Designing a minibinder against mitochondrial Rho GTPase 1-A-like

The binder covers a surface of helices and adjoining loops, where leucines, isoleucine and phenylalanine lie among lysines and other polar residues. The target is mitochondrial Rho GTPase 1-A-like from Percomorphaceae, possibly a single domain of it. Every structure and every change in binding described here is computed, and none is confirmed by measurement.

Target sequence: PQLTCVSFLLQLKLSCIKALTRIFKITDLDNDGILNDNELNFFQRTCFNTPLAPQALEDVKNVVRRNMADGVKDNGLTLKGFLFLHTLFIQRGRHETTWTVLRRFGYDDDLELTQEYLFPM

Starting 77-residue binder: PLTPLELLLPNSPEFARTFSNMMDAVIAIVLDEDASDREQERRFRRVVRDFINFLRRLTREGNQDARLFLQRILAAQ

This is the structural model for those sequences.
């Protein structure tokens, strides 16, 4: 079943939040709890094959800043900010954005890591 | 891509604070490495129930944005 609508964060599916948290930690290359601009652009390129323009990245951070006090720290996204963004995608009906991220990091439709991802050749 | 973003959350300081507190609680559940999966699920269900009850109260008070938000949550169940 598809994770549709705003409810995944609020959650019938704690597994989705766990998956996104794992993805955040993988993306946080320097393990400081914050996704900086370089990490966000690498994430964007990894998931969607394109980086964000500098202004678009700032616009994303400003949306988070306005709506989630602890979502941006040191000009980067915290875990709270990252999860909030996925809430926005789902509220706006853009569930495929979240699913693209999940599939790129090895999750199947049941939010389990695929065999190929766990055991790469 | 991450952009463009449009926000349709209920426009209320009480909602913003309560939603933020809910997200903090969920993050604490996920990051608690000592908790079993069953304990995490039980705590998570309580957090979600409390937030749904908050949305039901706002809806009774006439907040149409909260009503729409609640409807989307319940339809996903």
């Amino acid at each position: 079943p598809q994770l549709t609508c705003v409810s995944f964060l609020l959650q019938l599916k704690l597994s989705c939040i766990k998956a996104l948290t794992r993805i955040f930690k993988i993306t946080d290359l320097d393990n400081d709890g914050i996704l900086n601009d370089n990490e966000l652009n690498f994430f964007q390129r990894t998931c969607f094959n394109t980086p964000l323009a500098p202004q678009a990245l700032e616009d994303v951070k400003n949306v988070v800043r306005r709506n989630m006090a602890d979502g941006v720290k040191d000009n980067g996204l915290t875990l709270k900010g990252f999860l909030f963004l996925h809430t926005l995608f789902i509220q706006r009906g853009r569930h495929e954005t979240t699913w693209t991220v999940l599939r790129r990091f090895g999750y199947d439709d049941d939010l389990e890591l695929t065999q190929e991802y766990l055991f790469p050749m | 891509p991450l952009t463009p973003l449009e926000l349709l959350l209920p426009n209320s300081p009480e909602f913003a604070r309560t939603f933020s507190n809910m997200m903090d609680a969920v993050i604490a559940i996920v990051l608690d490495e000592d908790a079993s999966d069953r304990e995490q699920e039980r705590r998570f269900r309580r957090v979600v129930r409390d937030f749904i009850n908050f949305l039901r109260r706002l809806t009774r008070e006439g907040n149409q944005d909260a009503r729409l938000f609640l409807q989307r949550i319940l339809a996903a169940q």

Each design makes replacements in the binder and is compared with the incumbent, the best design so far.

What happens with L7N, I73Y and A76M together? The design ranks about level with the start, which stays. In the first helix, N7 only grazes the target, where leucine rested against target N67 and L88. In the fourth, Y73 extends from target L10 to F8 and Q11, and M76 meets target S7 and Q11. Gains and losses may cancel.

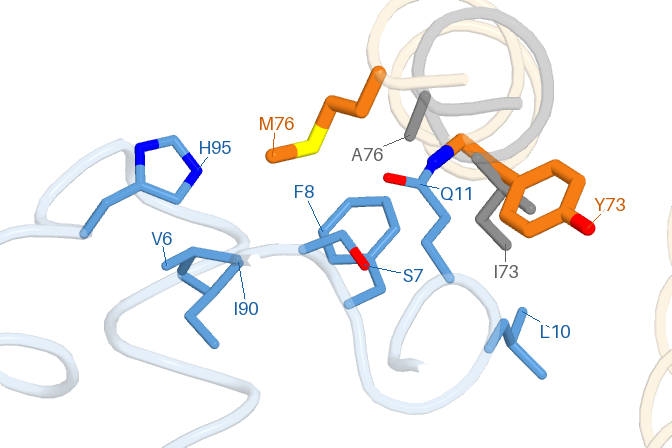
A76M and I73Y near target S7, F8, L10 and Q11, with old side chains gray, new ones orange and target residues blue. The close-ups each come from a single predicted structure, whose polar contacts are dashed; only those that persist from model to model count as bonds in the text.

How does L5F fare? Computed binding is essentially unchanged. The first-helix leucine lies against target L88, while the larger ring merely brushes target R94, so the added bulk appears to find little use.

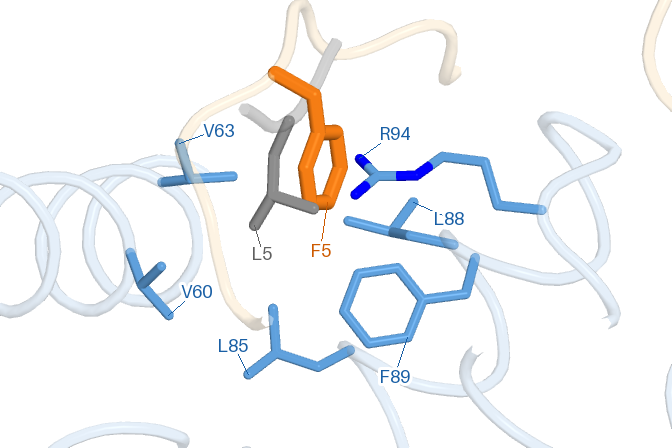
L5F near target L88, F89 and R94.

What do F19Y, D24G and F51Y do? The design is predicted to bind worse. Binder Y19 keeps target M68 and F84 and adds L10, but Y51 leaves target L10, and the binder moves. Glycine at 24 forfeits the salt bridge to target K80 and generally destabilizes helices. Either loss could contribute.

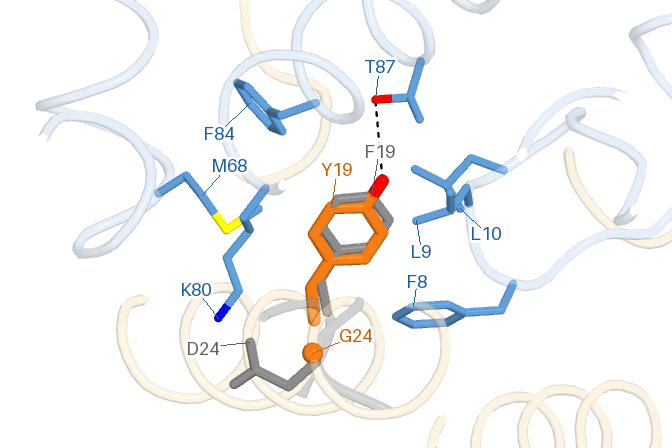
F19Y and D24G near target L10, M68, K80 and F84.

What about F69R, in the fourth helix? It ranks about the same. The binder repositions, but neither phenylalanine nor arginine holds a steady contact with the target, which may be why the charge matters little.

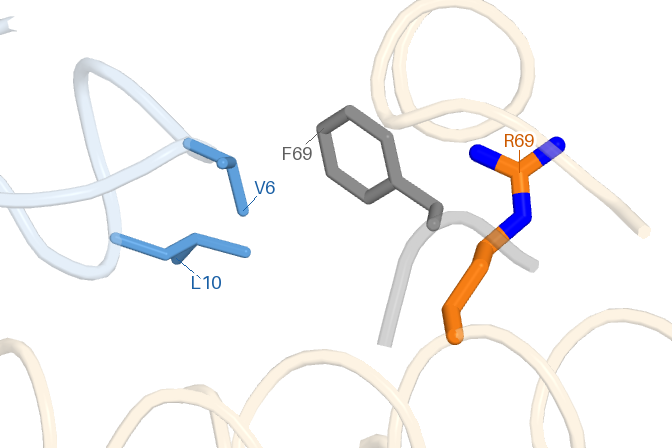
F69R near target V6 and L10.

Where do P1E, D24Q and D37Y lead? Predicted affinity is lower. Binder E1 makes no lasting contact, Q24 loses the salt bridge to target K80, and Y37 exchanges the one to target K18 for packing against L14 and K18. Losing these charge pairs plausibly costs more than is gained by removing the repulsion between binder D24 and target D70.

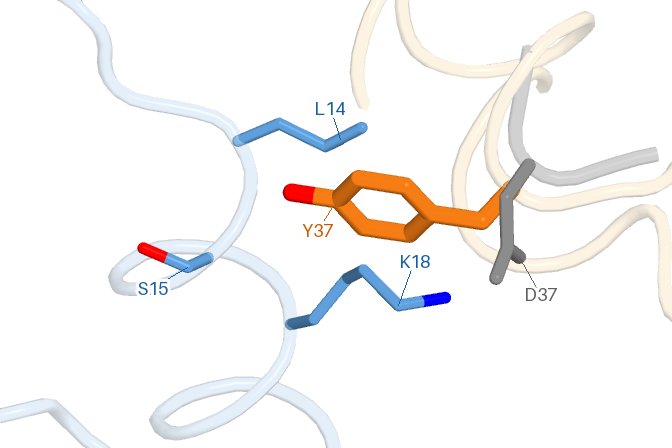
D37Y near target L14, S15 and K18.

How does the second helix respond to I27M? Computed binding holds about steady. Methionine still lies against target L79 and K80, though it lets go of L83. Another hydrophobic side chain seems an adequate substitute.

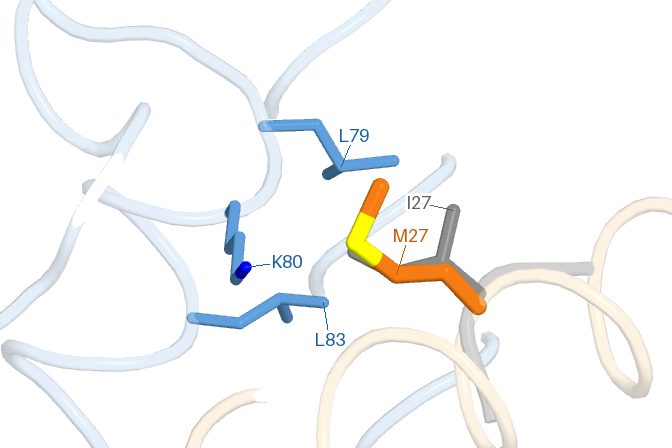
I27M near target L79, K80 and L83.

And L2T, E6D and I27D? The design ranks far lower, and its placement on the target becomes too uncertain to read contacts from. Binder L2 had touched target L52 and F89, while E6 had no steady partner. Putting a charge where binder I27 meets target L79 and L83 is a likely culprit, though it is not tested alone.

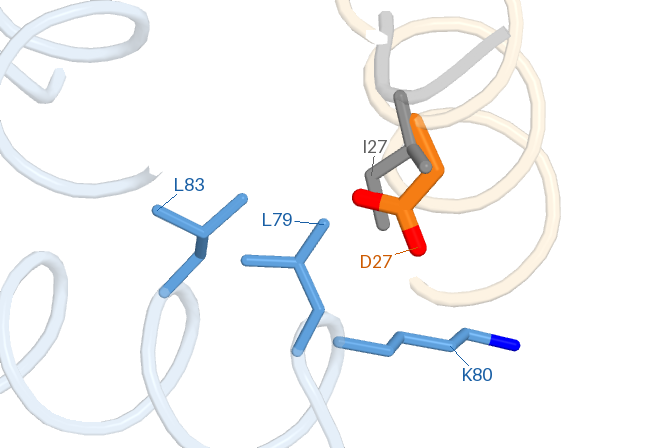
I27D near target L79, K80 and L83.

What does F69L bring? It is computed to be favorable and becomes the incumbent. The leucine only skims target V6 and S7, but the binder settles differently: its T3 hydrogen-bonds to target N67, its P4 rests on that residue, and its L2 leaves target F89. The benefit may come from this reseating, although movement alone did nothing for arginine at 69.

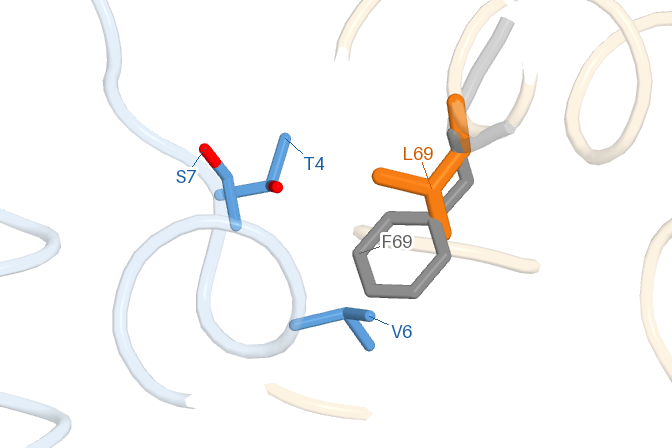
F69L near target T4, V6 and S7, with the old binder overlaid on the new pose.

With L69 in place, what does L5F do? Computed binding goes down. In this incumbent, binder L5 touches target N67 and F84 and makes a backbone hydrogen bond to N67. Phenylalanine lies instead against target L88, F89 and R94, and binder T3 and P4 leave N67. The ring appears to disrupt the new seating.

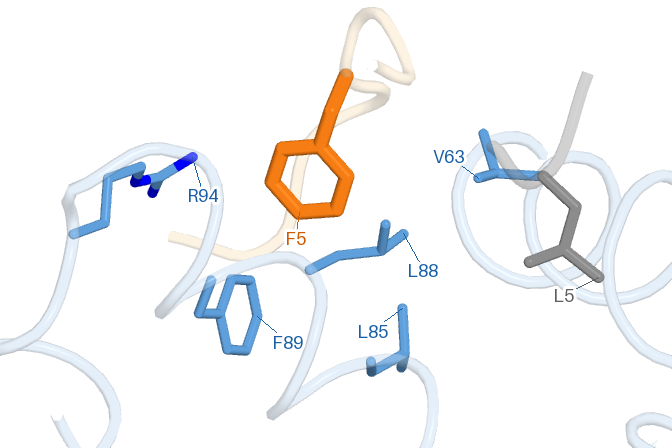
L5F near target L88, F89 and R94, with the old binder overlaid on the new pose.

What about L5S at the same position? Predicted affinity is lower here too. Serine makes no stable contact, the binder moves, and its T3 and P4 again part from target N67. This arrangement seems to suit leucine better than either a larger ring or a small polar group.

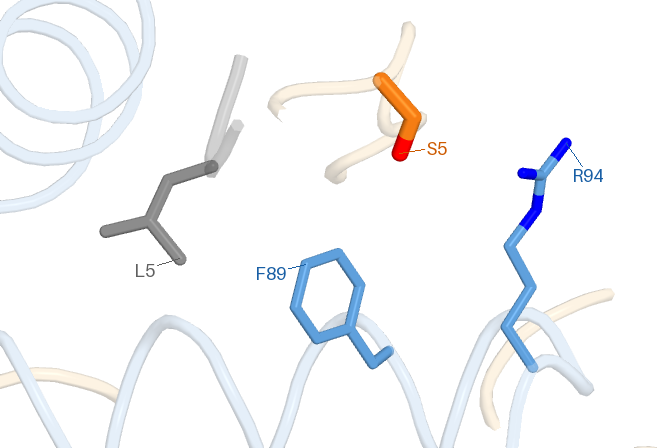
L5S near target F89 and R94, with the old binder overlaid on the new pose.

What follows from D50Q, in the third helix? The design ranks lower. Neither side chain engages the target, so local contacts offer no explanation, although binder T3 loses target N67 and binder P4 loses target V63.

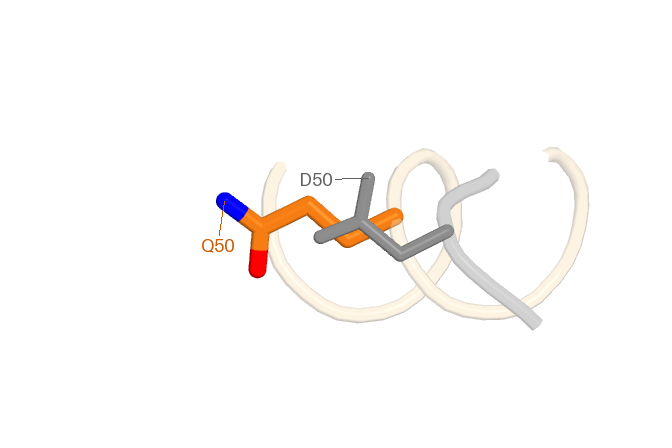
D50Q, with no target residue close enough to be drawn.

How do L8M, F15W and L31E fare together? They are computed to be unfavorable. Binder position 8 remains marginal and 15 stays off the target, while E31 trades hydrophobic contact with target L79 for a salt bridge to K25. The binder moves and its T3 leaves target N67. The new charge pair does not secure a gain, and blame cannot be divided.

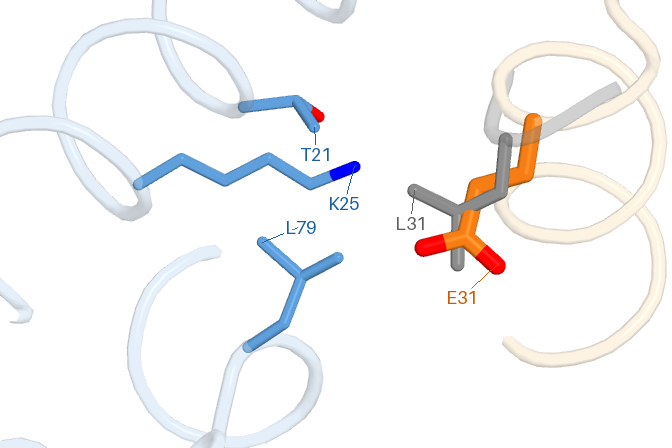
L31E near target T21, K25 and L79.

What is the effect of F44R? The design is predicted to bind worse. The third-helix phenylalanine covers target L14 and I17. Arginine reaches target L12 and L14 and hydrogen-bonds to the backbone of Q11, but gives up I17 as the binder moves. A charged group probably suits this greasy patch less than a ring does.

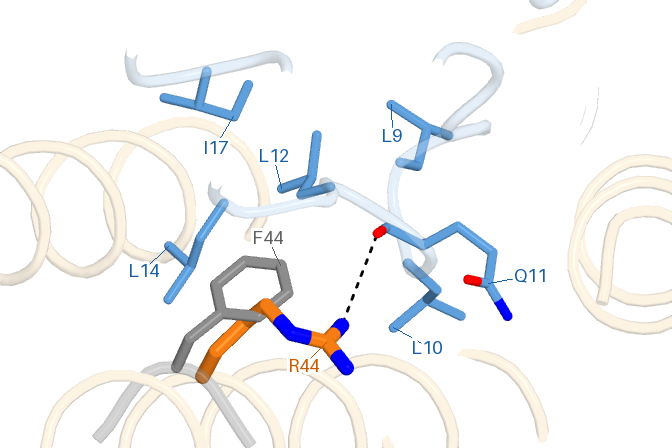
F44R near target Q11, L12, L14 and I17.

And E41M, on the same helix? Computed binding goes down. Methionine rests on target L14, which glutamate only grazed, but the binder moves and its T3 and P4 lose target N67 and V63, respectively. The local gain may not repay that rearrangement.

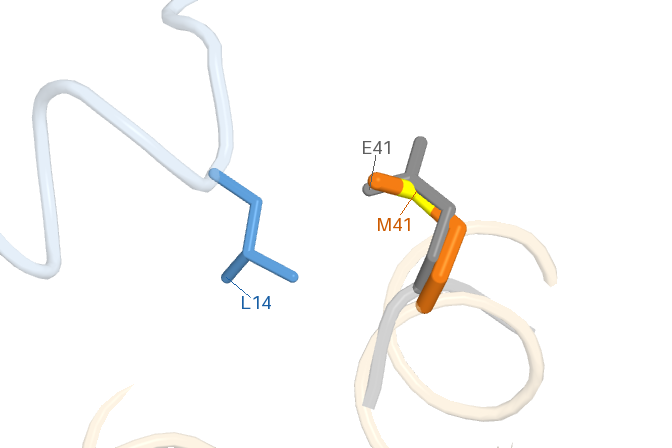
E41M near target L14.

What comes of P10K, L31Q and Q40K? Predicted affinity is higher, and this design becomes the incumbent. Binder K10 stays off the target, Q31 only brushes target K25 and L79, and K40 gives up the hydrogen bond to target K18. These contacts do not explain the gain. It may lie in a reseating that takes binder T3 from target N67 to Q91 and R92 and brings binder L5 to Q91. No single replacement can be credited.

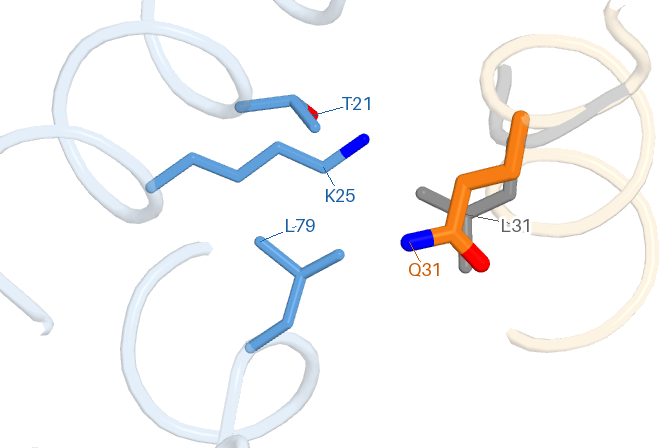
L31Q near target T21, K25 and L79.

How do L5F, R45K and R72K compare with this incumbent? They rank about the same and are not kept. Binder F5 spreads over target L10, F84, T87, L88 and Q91, while position 45 stays clear. Binder K72 retains the hydrogen bonds involving the backbone at target Q11 and Q91, but loses arginine's other contacts with Q91. The changes may offset each other.

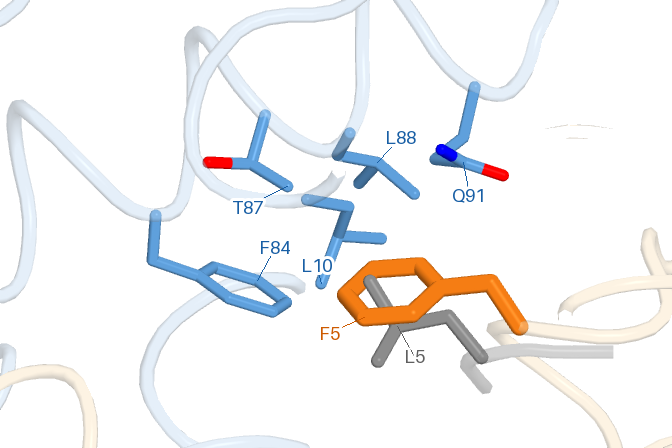
L5F near target L10, F84, T87, L88 and Q91.

What does the reversal K40Q show? Computed binding hardly changes, and the incumbent keeps K40. Glutamine restores the hydrogen bond to target K18, so that bond seems to count for little, and Q40K is unlikely to explain the earlier gain.

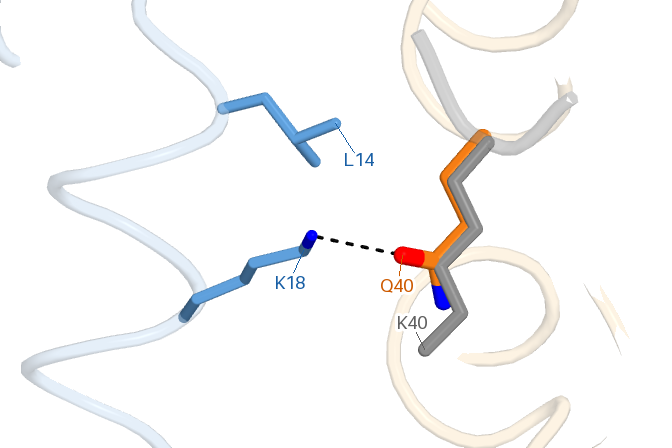
K40Q near target L14 and K18.

The best design overall carries P10K, L31Q, Q40K and F69L. It ranks far higher than the start, and its interface is predicted with confidence.

Final binder sequence: PLTPLELLLKNSPEFARTFSNMMDAVIAIVQDEDASDREKERRFRRVVRDFINFLRRLTREGNQDARLLLQRILAAQ

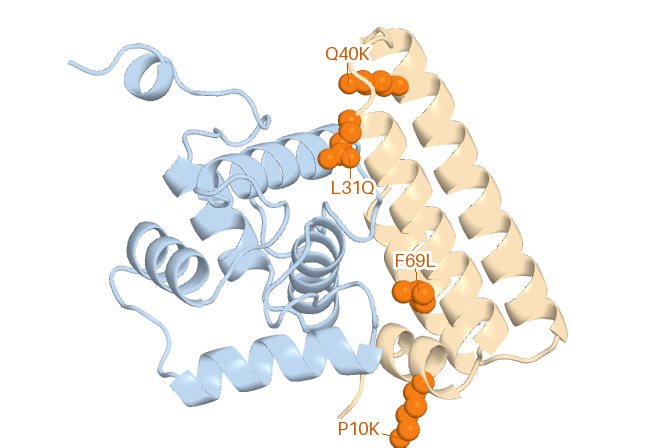
The final complex, with the target pale blue, the binder pale orange and side chains that differ from the start as orange spheres.

What does this target want from a binder? The predictions favor a hydrophobic center. Binder F19 and M23 cover target M68 and F84, binder I27 meets target L79 and L83, and binder V26, V30 and F44 gather around target I17. Methionine is tolerated at 27, but charge is best avoided at 44 and probably at 27. Beside this center, they favor keeping acidic binder D24 and D37 opposite target K80 and K18, although those positions are changed only alongside others.

At the edges, the predictions favor leucine at binder 69, which ends up against target L10, and give no reason to replace leucine at 5. In the final model, binder T3, L5 and R72 meet target Q91, and binder E6 pairs with target R92. Binder 40 accepts lysine or glutamine. Avoid judging a replacement by its own contacts alone: added packing or a new salt bridge can accompany a lower rank, and both predicted gains come with a change in how the whole binder sits.